Biochemist: Our target is a TonB family protein from Mucilaginibacter pallidiroseus. The binder covers a patch where the exposed edge and face of several strands meet a short helix: greasy in the middle, with basic residues around it. The binder is a 63-residue minibinder: a loop, two helices and an acidic tail.
Target sequence: MACLCGNIRIYNSMRNRICLAVFILLSFGLKAQHQIKQKPKVYFDDTEIYPKFPGGIGAFNQYIEQNLGWPEGKKSPGKVIVSFVIEKNGSVSHARIVKPFSAEYDVAVLKVIKNSPKWIPGFIVKSGSKMPIRKQFSVPIVFSN
Starting binder: QIFPLPMGNPKDAIRGYAEMLEEIEKMSGKDREVYFEALQEMFELFMKNPKYFSDDDDDDDDD

This is the structural model for those sequences.
């Protein structure tokens, strides 16, 4: 029985995740925090709102499940990572595959992303004014069956 | 669940990583591992080639 191997697997995975996050945070903020009262967040203090899929994450997942034209016999586990941009008006653009899995799955993923309904646009608040923003997103689409 | 992450620059990538980790913790054990591996792979790809995640469509250079 591999009880110890299972524990080690989970423990090592969690430790790597924590180390990576801590390393990024230390590299990014340590020096700035030391010298000034202002943190990097001051420059975007409560002001940036990201675009959102209409209905939220659940609706996005439902849209993908209902509209993704999976190739027949998709029995192989795998993942596709796709990148796209939400334009200032909420339209989806620049859809591309970052991590391919197979031609059929990649095409299906690109198609469902390109056919997405308009998202609710994001904006930045600056001096009380809202200014729409353009924002890149990436999503891993995982196949497990 | 599928979770879109903003990853177009280092600030967005850091924020998205943290948010995705929170969502992954809510998943069952199997899904949790699968999506964590996907998140790590995305971040590794971002670190290798951030331009691939960039929304660079400003193309003023002709030739």
């Amino acid at each position: 029985m591999a009880c110890l191997c299972g524990n080690i697997r989970i423990y090592n995975s969690m430790r790597n995740r924590i180390c990576l996050a801590v390393f990024i945070l230390l590299s990014f903020g340590l020096k700035a925090q030391h010298q000034i009262k202002q943190k990097p967040k001051v420059y975007f203090d409560d002001t940036e709102i990201y675009p959102k899929f209409p209905g939220g994450i659940g609706a996005f997942n439902q849209y993908i499940e209902q509209n993704l034209g999976w190739p027949e016999g998709k029995k192989s586990p795998g993942k596709v990572i796709v990148s796209f941009v939400i334009e200032k008006n909420g339209s989806v653009s620049h859809a591309r595959i970052v991590k391919p899995f197979s031609a059929e799955y990649d095409v299906a993923v690109l198609k469902v992303i390109k056919n997405s309904p308009k998202w609710i646009p994001g904006f930045i608040v600056k001096s009380g004014s809202k200014m729409p923003i353009r924002k890149q997103f990436s999503v891993p689409i995982v196949f497990s069956n | 669940q599928i979770f879109p992450l903003p990853m177009g620059n280092p600030k967005d990538a850091i924020r998205g990583y943290a948010e995705m980790l929170e969502e992954i913790e809510k998943m069952s054990g199997k899904d949790r591992e699968v999506y964590f591996e996907a998140l790590q792979e995305m971040f590794e790809l971002f670190m290798k080639n951030p331009k691939y995640f960039s929304d660079d469509d400003d193309d003023d250079d002709d030739d």
How does the starting design sit on that surface?

Structural biologist: Everything we say about structure or binding is a computed prediction, not a measurement. In the model, the binder's first loop runs along the target strand K135 to V139, with backbone hydrogen bonds to Q136 and S138, while I2, F3 and P4 lie against the target helix around I57 and F60. Binder helix 1 places D12 beside the target's Y50 and K135. Helix 2 lays A38 and M42 over K79, I81 and P140, and E41 pairs with K79 and K99. The closing loop sets F53 on V98 and S138, with acidic residues near R134.

Biochemist: The first substitution is M42Q, in the middle of helix 2. It trades a flexible, greasy side chain for a polar one of similar length. What happens?

Structural biologist: The predicted effect is strongly negative, so the starting design remains the best so far. M42 rests on the target's I81, S138 and P140. With Q42 the calculation no longer settles on a dependable arrangement, so there are no new contacts to read. A likely reason is that a polar amide is a poor match for a mostly greasy surface.

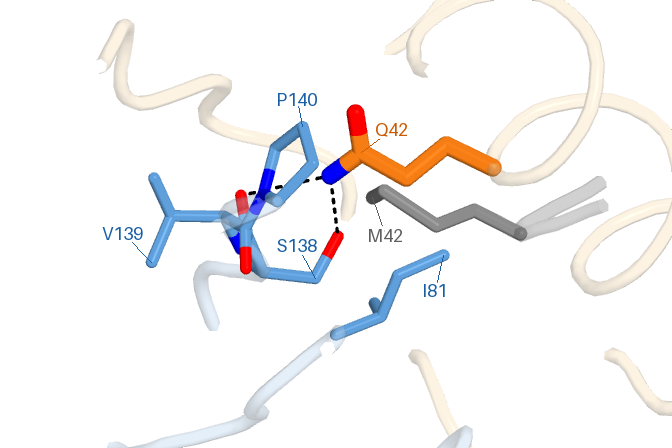
Close-up of M42Q, old side chain gray and new one orange, with the target's I81, S138, V139 and P140 in blue. In every panel, a dashed line is a polar contact in that particular model; the text goes by what most predictions agree on, which may be fewer bonds.

Biochemist: The next round joins two substitutions, R32F in helix 2 and F53M in the closing loop. One puts an aromatic ring in place of a charge, the other removes a ring.

Structural biologist: The pair is strongly disfavored by the calculation and is not kept. R32 has no steady contact with the target, whereas F53 packs against the target's V98 and S138. The variant has no trustworthy pose. Losing the flat ring at 53 may matter, but the two changes came together, so neither can be blamed alone.

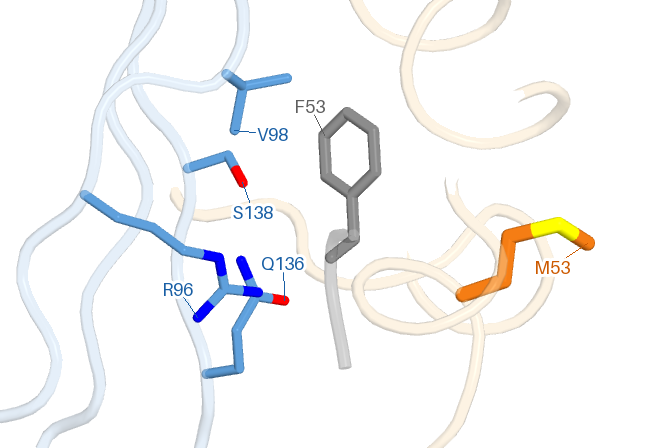
Close-up of F53M, with the variant laid onto the earlier design's pose, near the target's R96, V98, Q136 and S138.

Biochemist: Now the acidic tail, with D55A/D63Q. Both substitutions remove a negative charge, one of them close to the target's R134.

Structural biologist: This round is predicted to stabilize the complex, and D55A/D63Q becomes the best design so far. That is surprising at first, because D55 forms a salt bridge with the target's R134, and D57 loses its own salt bridge there too. A55 keeps the backbone hydrogen bond to R134 and now packs on Q136, while residue 63 touches nothing steadily in either form. Perhaps thinning a dense run of like charges repays the lost pairing, though the two substitutions aren't separated.

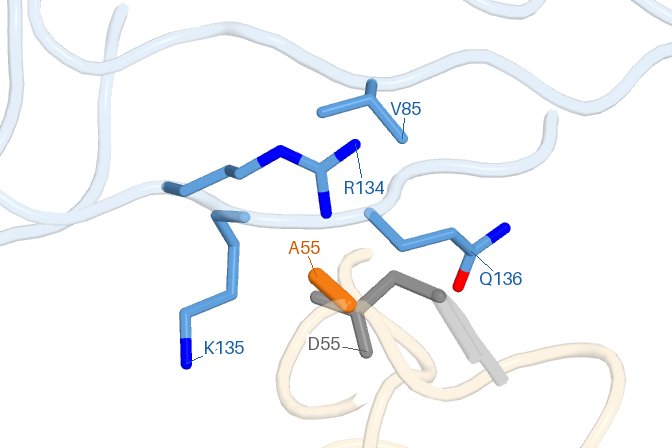
Close-up of D55A beside the target's V85, R134, K135 and Q136.

Biochemist: Back to the first loop for I2A/L5R. One side chain shrinks, and the other becomes long and positively charged.

Structural biologist: The combination is expected to reduce affinity, so the best design stays as it was. The contacts at the two sites explain little: A2 keeps the backbone hydrogen bond to the target's N61 and rests on F60, and R5 keeps its backbone pairing with S138. Nearby, though, binder P4 loses its packing on the target's F84 and F137. A charge entering a greasy stretch could contribute, but that is only an inference.

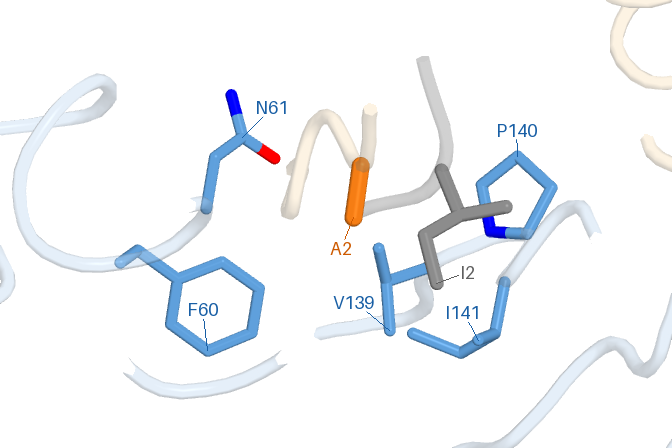
Close-up of I2A with the target's F60, N61, V139, P140 and I141.

Biochemist: The following round changes four positions: V34A, E41S and M42Q in helix 2, and A55N in the closing loop.

Structural biologist: The predicted effect is strongly negative, and nothing is carried forward. Before the change, V34 packs on the target's V142, E41 pairs with K79 and K99, M42 covers I81, S138, V139 and P140, and A55 sits by R134 and Q136. Afterwards no reliable pose remains. M42Q was already strongly disfavored on its own, so it may account for much of this; what the other three add is unknown.

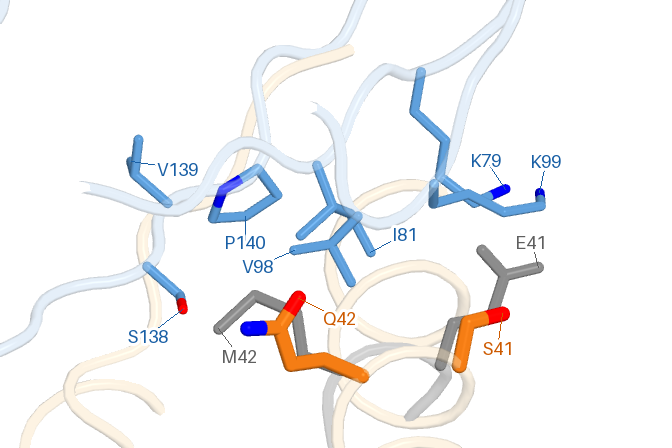
Close-up of M42Q and E41S, with the variant laid onto the earlier design's pose, near the target's K79, I81, V98, K99, S138, V139 and P140.

Biochemist: Next comes P6F alone, in the first loop. A compact, rigid proline gives way to a large aromatic ring.

Structural biologist: It is strongly disfavored by the calculation, and P6 stays. The proline packs on the target's Y50, K135 and F137, and with F6 the predicted interface is no longer dependable. The extra bulk is probably hard to accommodate there, even though aromatic residues line the site.

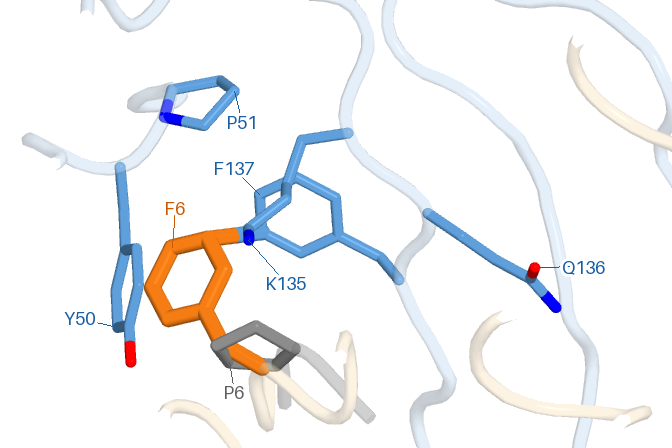
Close-up of P6F with the target's Y50, P51, K135, Q136 and F137.

Biochemist: L5I/D56P is next. The first substitution only moves a branch in a greasy side chain; the second puts proline in place of an acid in the tail.

Structural biologist: The pair is predicted to enhance affinity, and both substitutions join the best design so far. I5 keeps the same backbone pairing with the target's S138. D56 had no steady contact, whereas P56 packs on H94 and makes a backbone hydrogen bond to R134, as A55 gives up its own. The new packing at 56 is a plausible source of the gain, but this round can't divide the credit.

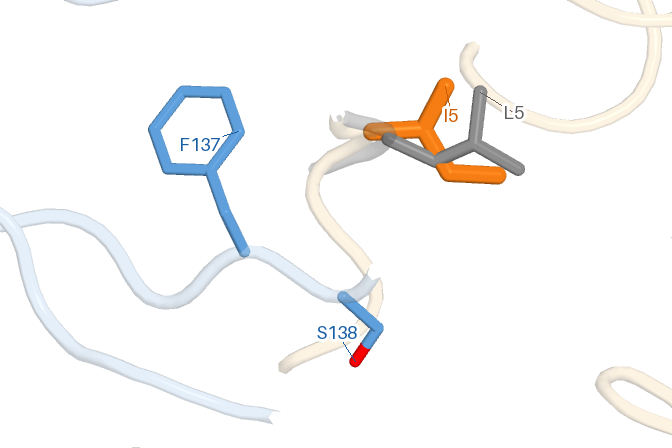
Close-up of L5I beside the target's F137 and S138.

Biochemist: M42I/S54W pairs a stiffer greasy side chain in helix 2 with a very large aromatic one in the closing loop.

Structural biologist: This is predicted to destabilize the complex by a wide margin, so the best design is unchanged. I42 still meets the target's I81 and P140 but loses S138 and V139. At 54, the backbone hydrogen bond moves from R96 to Q136, and binder G8 loses its own bond to Q136. The shorter reach of isoleucine may cost coverage, though the tryptophan could be equally responsible.

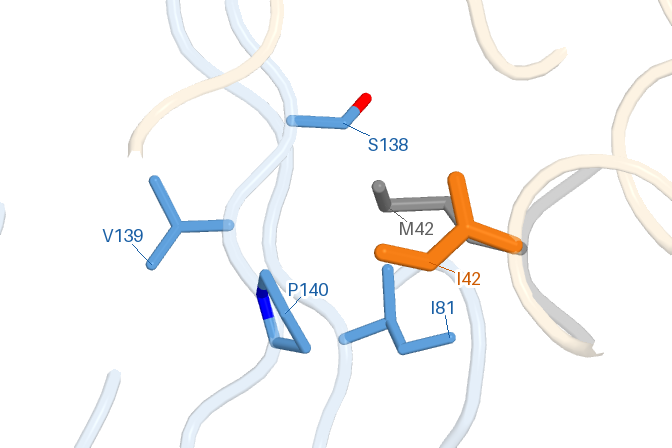
Close-up of M42I with the target's I81, S138, V139 and P140.

Biochemist: I5L restores the original leucine at position 5 and leaves all else alone. So it tests that position by itself?

Structural biologist: It does, and the predicted effect is negative, so I5 stays. The backbone pairing with the target's S138 is the same with either residue. The recorded losses are elsewhere: L45 no longer packs on V98, and the Y52 side chain drops a hydrogen bond to the backbone of I97. The contacts at position 5 don't show why isoleucine is preferred.

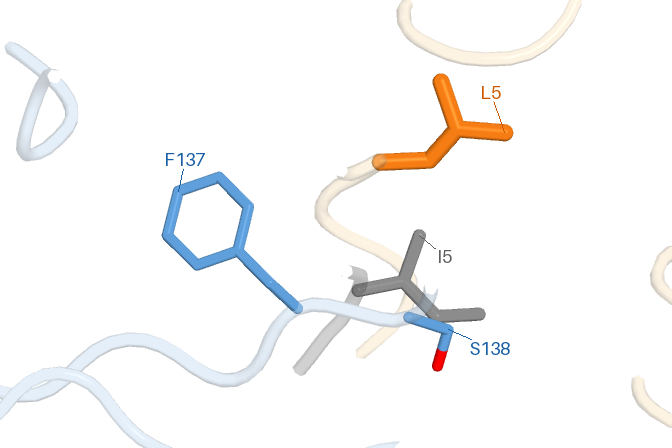
Close-up of I5L beside the target's F137 and S138.

Biochemist: Another broad round: D31M, Y35D and F46Y in helix 2, with Y52L in the closing loop.

Structural biologist: Taken together, these are disfavored by the calculation, and none is kept. Positions 31 and 46 have no steady target contact before or after. D35 still touches the target's V142, but an acid is a poor partner for valine, which may count against it. L52 keeps its backbone hydrogen bond to R96 and its packing on V98, but loses the side-chain bond to the backbone of I97. The whole binder also shifts, which blurs any assignment of blame.

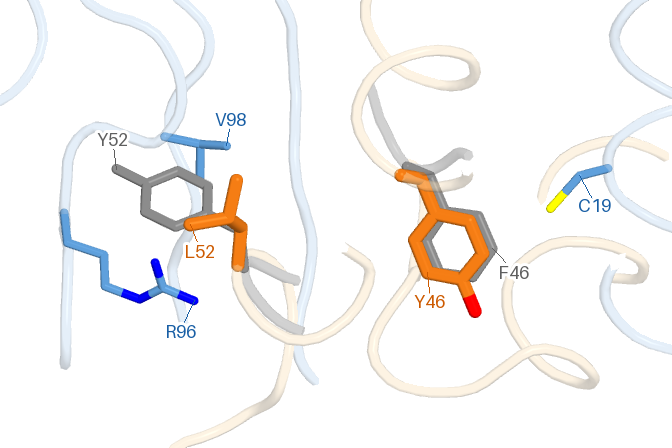
Close-up of Y52L and F46Y, with the old binder laid onto the new pose, near the target's C19, R96 and V98.

Biochemist: I5V/F53S trims a greasy side chain in the first loop and swaps the closing loop's phenylalanine for a small polar residue.

Structural biologist: The calculation strongly disfavors it, and the best design stands. V5 keeps the backbone pairing with the target's S138. F53, however, had packed on V98 and S138, and S53 offers only a hydrogen bond to Q136. Losing a large greasy surface there is a reasonable explanation, though I5V is not ruled out as a contributor.

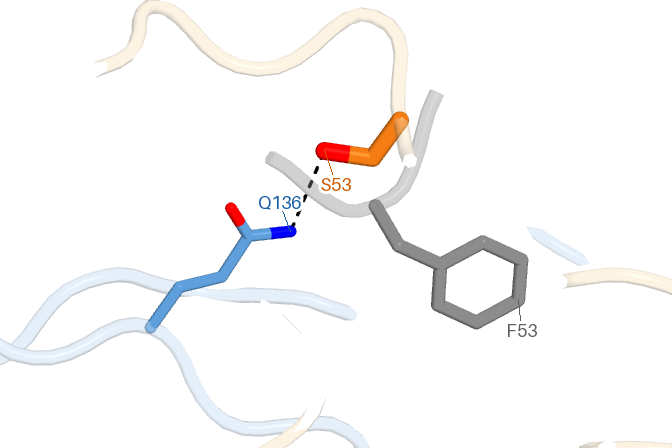
Close-up of F53S, with the old binder laid onto the new pose, near the target's Q136.

Biochemist: F3K/M42S puts a positive charge in the first loop and a short polar side chain in the middle of helix 2.

Structural biologist: It is expected to reduce affinity, so neither substitution is adopted. K3 still packs on the target's I57. S42 keeps only I81, where M42 also covered S138, V139 and P140. The binder shifts, and P6 loses K135. Serine is probably too small and too polar to replace methionine, but the lysine came with it.

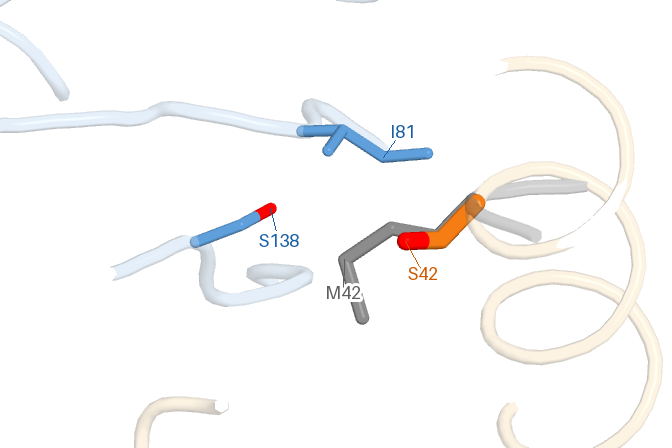
Close-up of M42S, with the old binder laid onto the new pose, near the target's I81 and S138.

Biochemist: L39Y stands alone, in helix 2. It brings in an aromatic ring with a polar tip.

Structural biologist: The predicted effect is positive, and Y39 enters the best design so far. L39 had no steady contact with the target, while Y39 packs on P140. The larger ring probably reaches a surface that leucine left uncovered. The gain comes despite two losses elsewhere, L45 from V98 and the S54 backbone bond to R96.

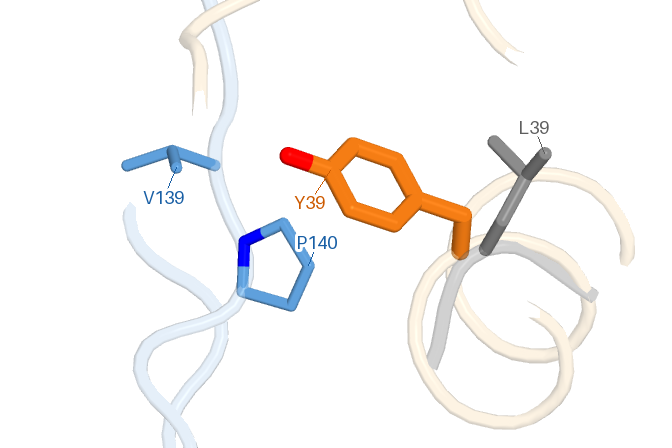
Close-up of L39Y beside the target's V139 and P140.

Biochemist: Four substitutions follow: Q1L and M7F in the first loop, A38W in helix 2 and Y52K in the closing loop.

Structural biologist: The set is predicted to destabilize the complex severely, and it is dropped. L1 and F7 largely keep their contacts. W38 still touches the target's K79 but exchanges P140 for V142, and neighbouring Y35 loses V142. K52 gives up its backbone bond to R96, though its side chain bonds to the backbone of V98. Tryptophan may simply be too bulky where alanine sat, but the round doesn't isolate it.

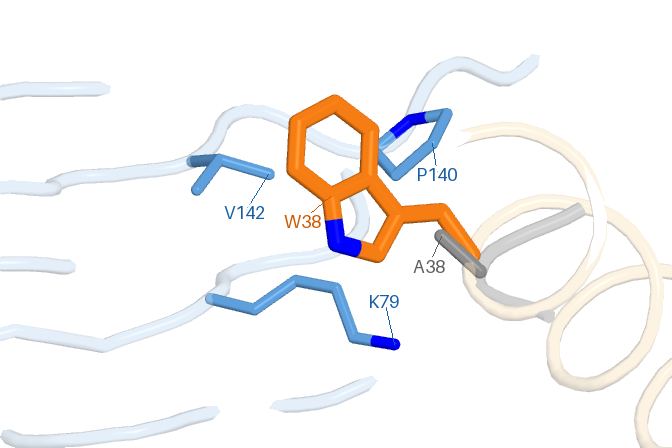
Close-up of A38W, with the old binder laid onto the new pose, near the target's K79, P140 and V142.

Biochemist: Y39N/A55S replaces the ring in helix 2 with a small amide and adds a hydroxyl in the closing loop.

Structural biologist: The predicted effect is strongly negative, so Y39 and A55 remain. The local contacts hardly account for it. N39 still packs on the target's P140, and S55 grazes V85, R134 and Q136 just as A55 did. Farther away, binder Q1 loses I57 and N61. The size of the drop is largely unexplained.

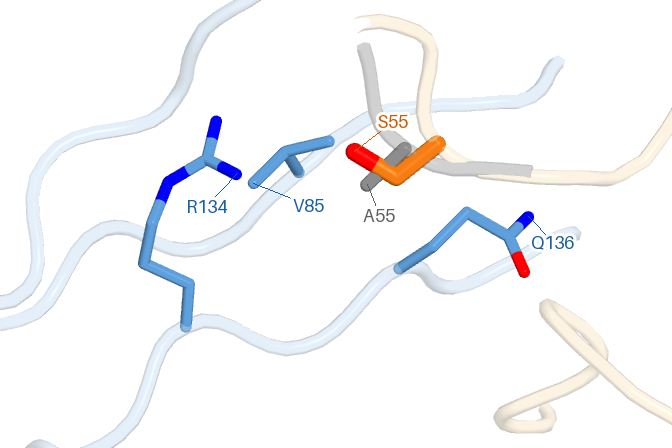
Close-up of A55S with the target's V85, R134 and Q136.

Biochemist: Now G8S in the first loop, E44S in helix 2, and Y52L/S54R in the closing loop, all at once.

Structural biologist: This set is favored by the calculation, and all four substitutions are carried forward. S8 keeps the backbone hydrogen bond to the target's Q136, and residue 44 touches nothing steadily either way. L52 keeps its backbone bond to R96 and adds packing on V98, while R54 gains a backbone bond to R96. Greasy leucine suits valine, which may help. Y52L also appeared in a disfavored set, however, so its own effect is unsettled.

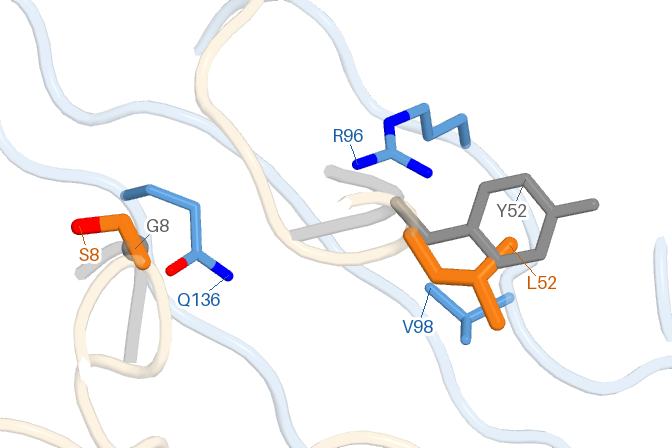
Close-up of Y52L and G8S with the target's R96, V98 and Q136.

Biochemist: The next round stays within helix 2: V34A, Y39L, F43M and F46Y.

Structural biologist: The calculation sees essentially no change, so the best design is left as it is. A34 only brushes the target's V142, and L39 loses P140. Against that, M20 gains P140, E41 packs on I81 and D31 forms a hydrogen bond to S144. These gains may offset the losses. Residues 43 and 46 have no steady target contact in either form.

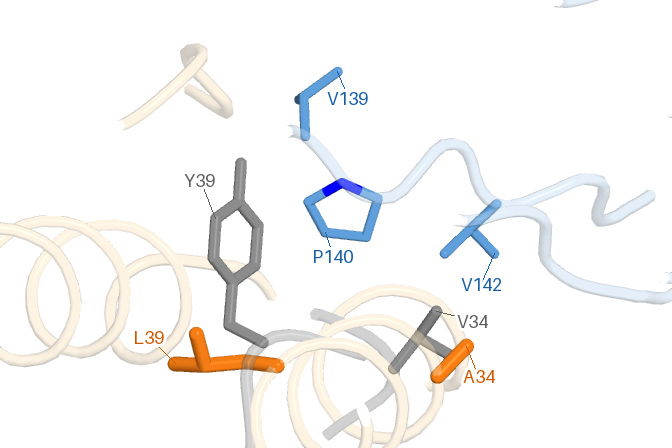
Close-up of V34A and Y39L with the target's V139, P140 and V142.

Biochemist: And P4F/E37S? That is a large ring for a proline in the first loop, plus a charge removed from helix 2.

Structural biologist: It is strongly disfavored by the calculation, and P4 and E37 stay. P4 nestles among the target's F60, F84, W119, F137 and V139. F4 keeps most of these and adds I57, but loses F84, and L52 comes away from V98. Residue 37 barely meets K79 in either form. Excess bulk at position 4 is a plausible cause, not a proven one, since E37S came along.

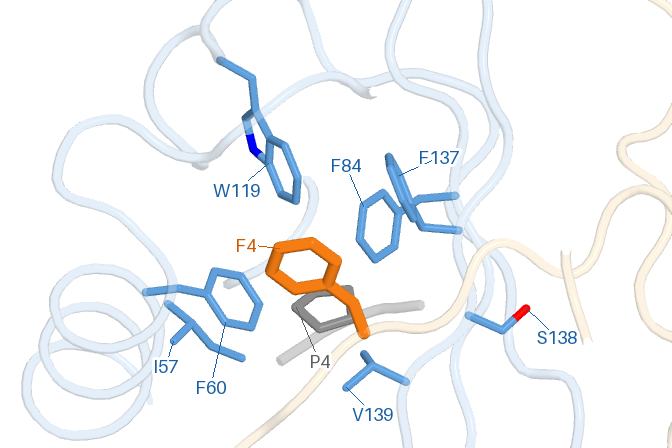
Close-up of P4F with the target's I57, F60, F84, W119, F137, S138 and V139.

Biochemist: So which design finishes as the best?

Structural biologist: The one that took in G8S/E44S/Y52L/S54R, on top of D55A/D63Q, L5I/D56P and L39Y. It is predicted to bind far better than the starting design.
Final binder: QIFPIPMSNPKDAIRGYAEMLEEIEKMSGKDREVYFEAYQEMFSLFMKNPKLFRAPDDDDDDQ

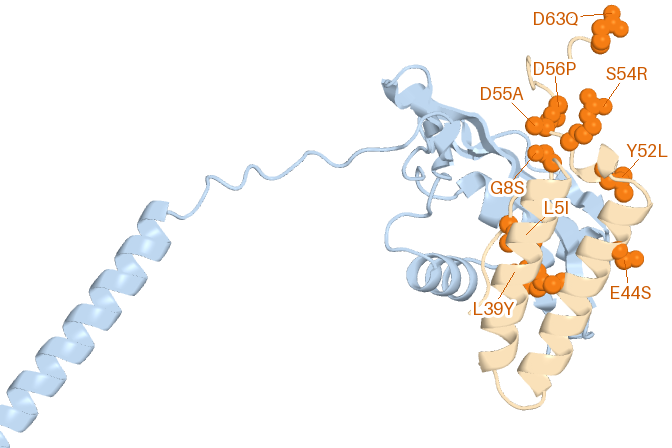
The whole final complex, target pale blue and binder pale orange, with the side chains that differ from the start as orange spheres.

Biochemist: What does this target want from a binder, then?

Structural biologist: The predictions favor a greasy, well-fitted centre. Position 42 is the clearest case: methionine covers I81, S138, V139 and P140, glutamine alone is strongly disfavored, and the rounds containing isoleucine or serine also fall. At 53, phenylalanine on V98 and S138 looks valuable, though both replacements came with other changes.

In the first loop, compact prolines suit the aromatic surroundings. Phenylalanine at 6 is strongly disfavored by itself; at 4 the evidence is shared with E37S. Position 5 prefers isoleucine to leucine, for reasons the contacts don't reveal. The loop's backbone hydrogen bonds to N61, Q136 and S138 are worth preserving, but they aren't sufficient, since several disfavored variants keep most of them.

Biochemist: And the helix and the tail?

Structural biologist: Tyrosine at 39 is favored over leucine when tested alone, but a mixed round with leucine there came out even, so its advantage may depend on context. Small alanine at 38 seems a safer choice than tryptophan, again from a mixed round. Acids at 12 and 41 face the basic K135, K79 and K99 and are sensible to keep, though neither was tested alone. In the tail, fewer acids appear better even next to R134, with alanine at 55 and proline at 56 both in favored pairs. The things to avoid are polar groups over the greasy centre, oversized rings in place of the loop prolines, and the assumption that every added charge near a basic residue will help.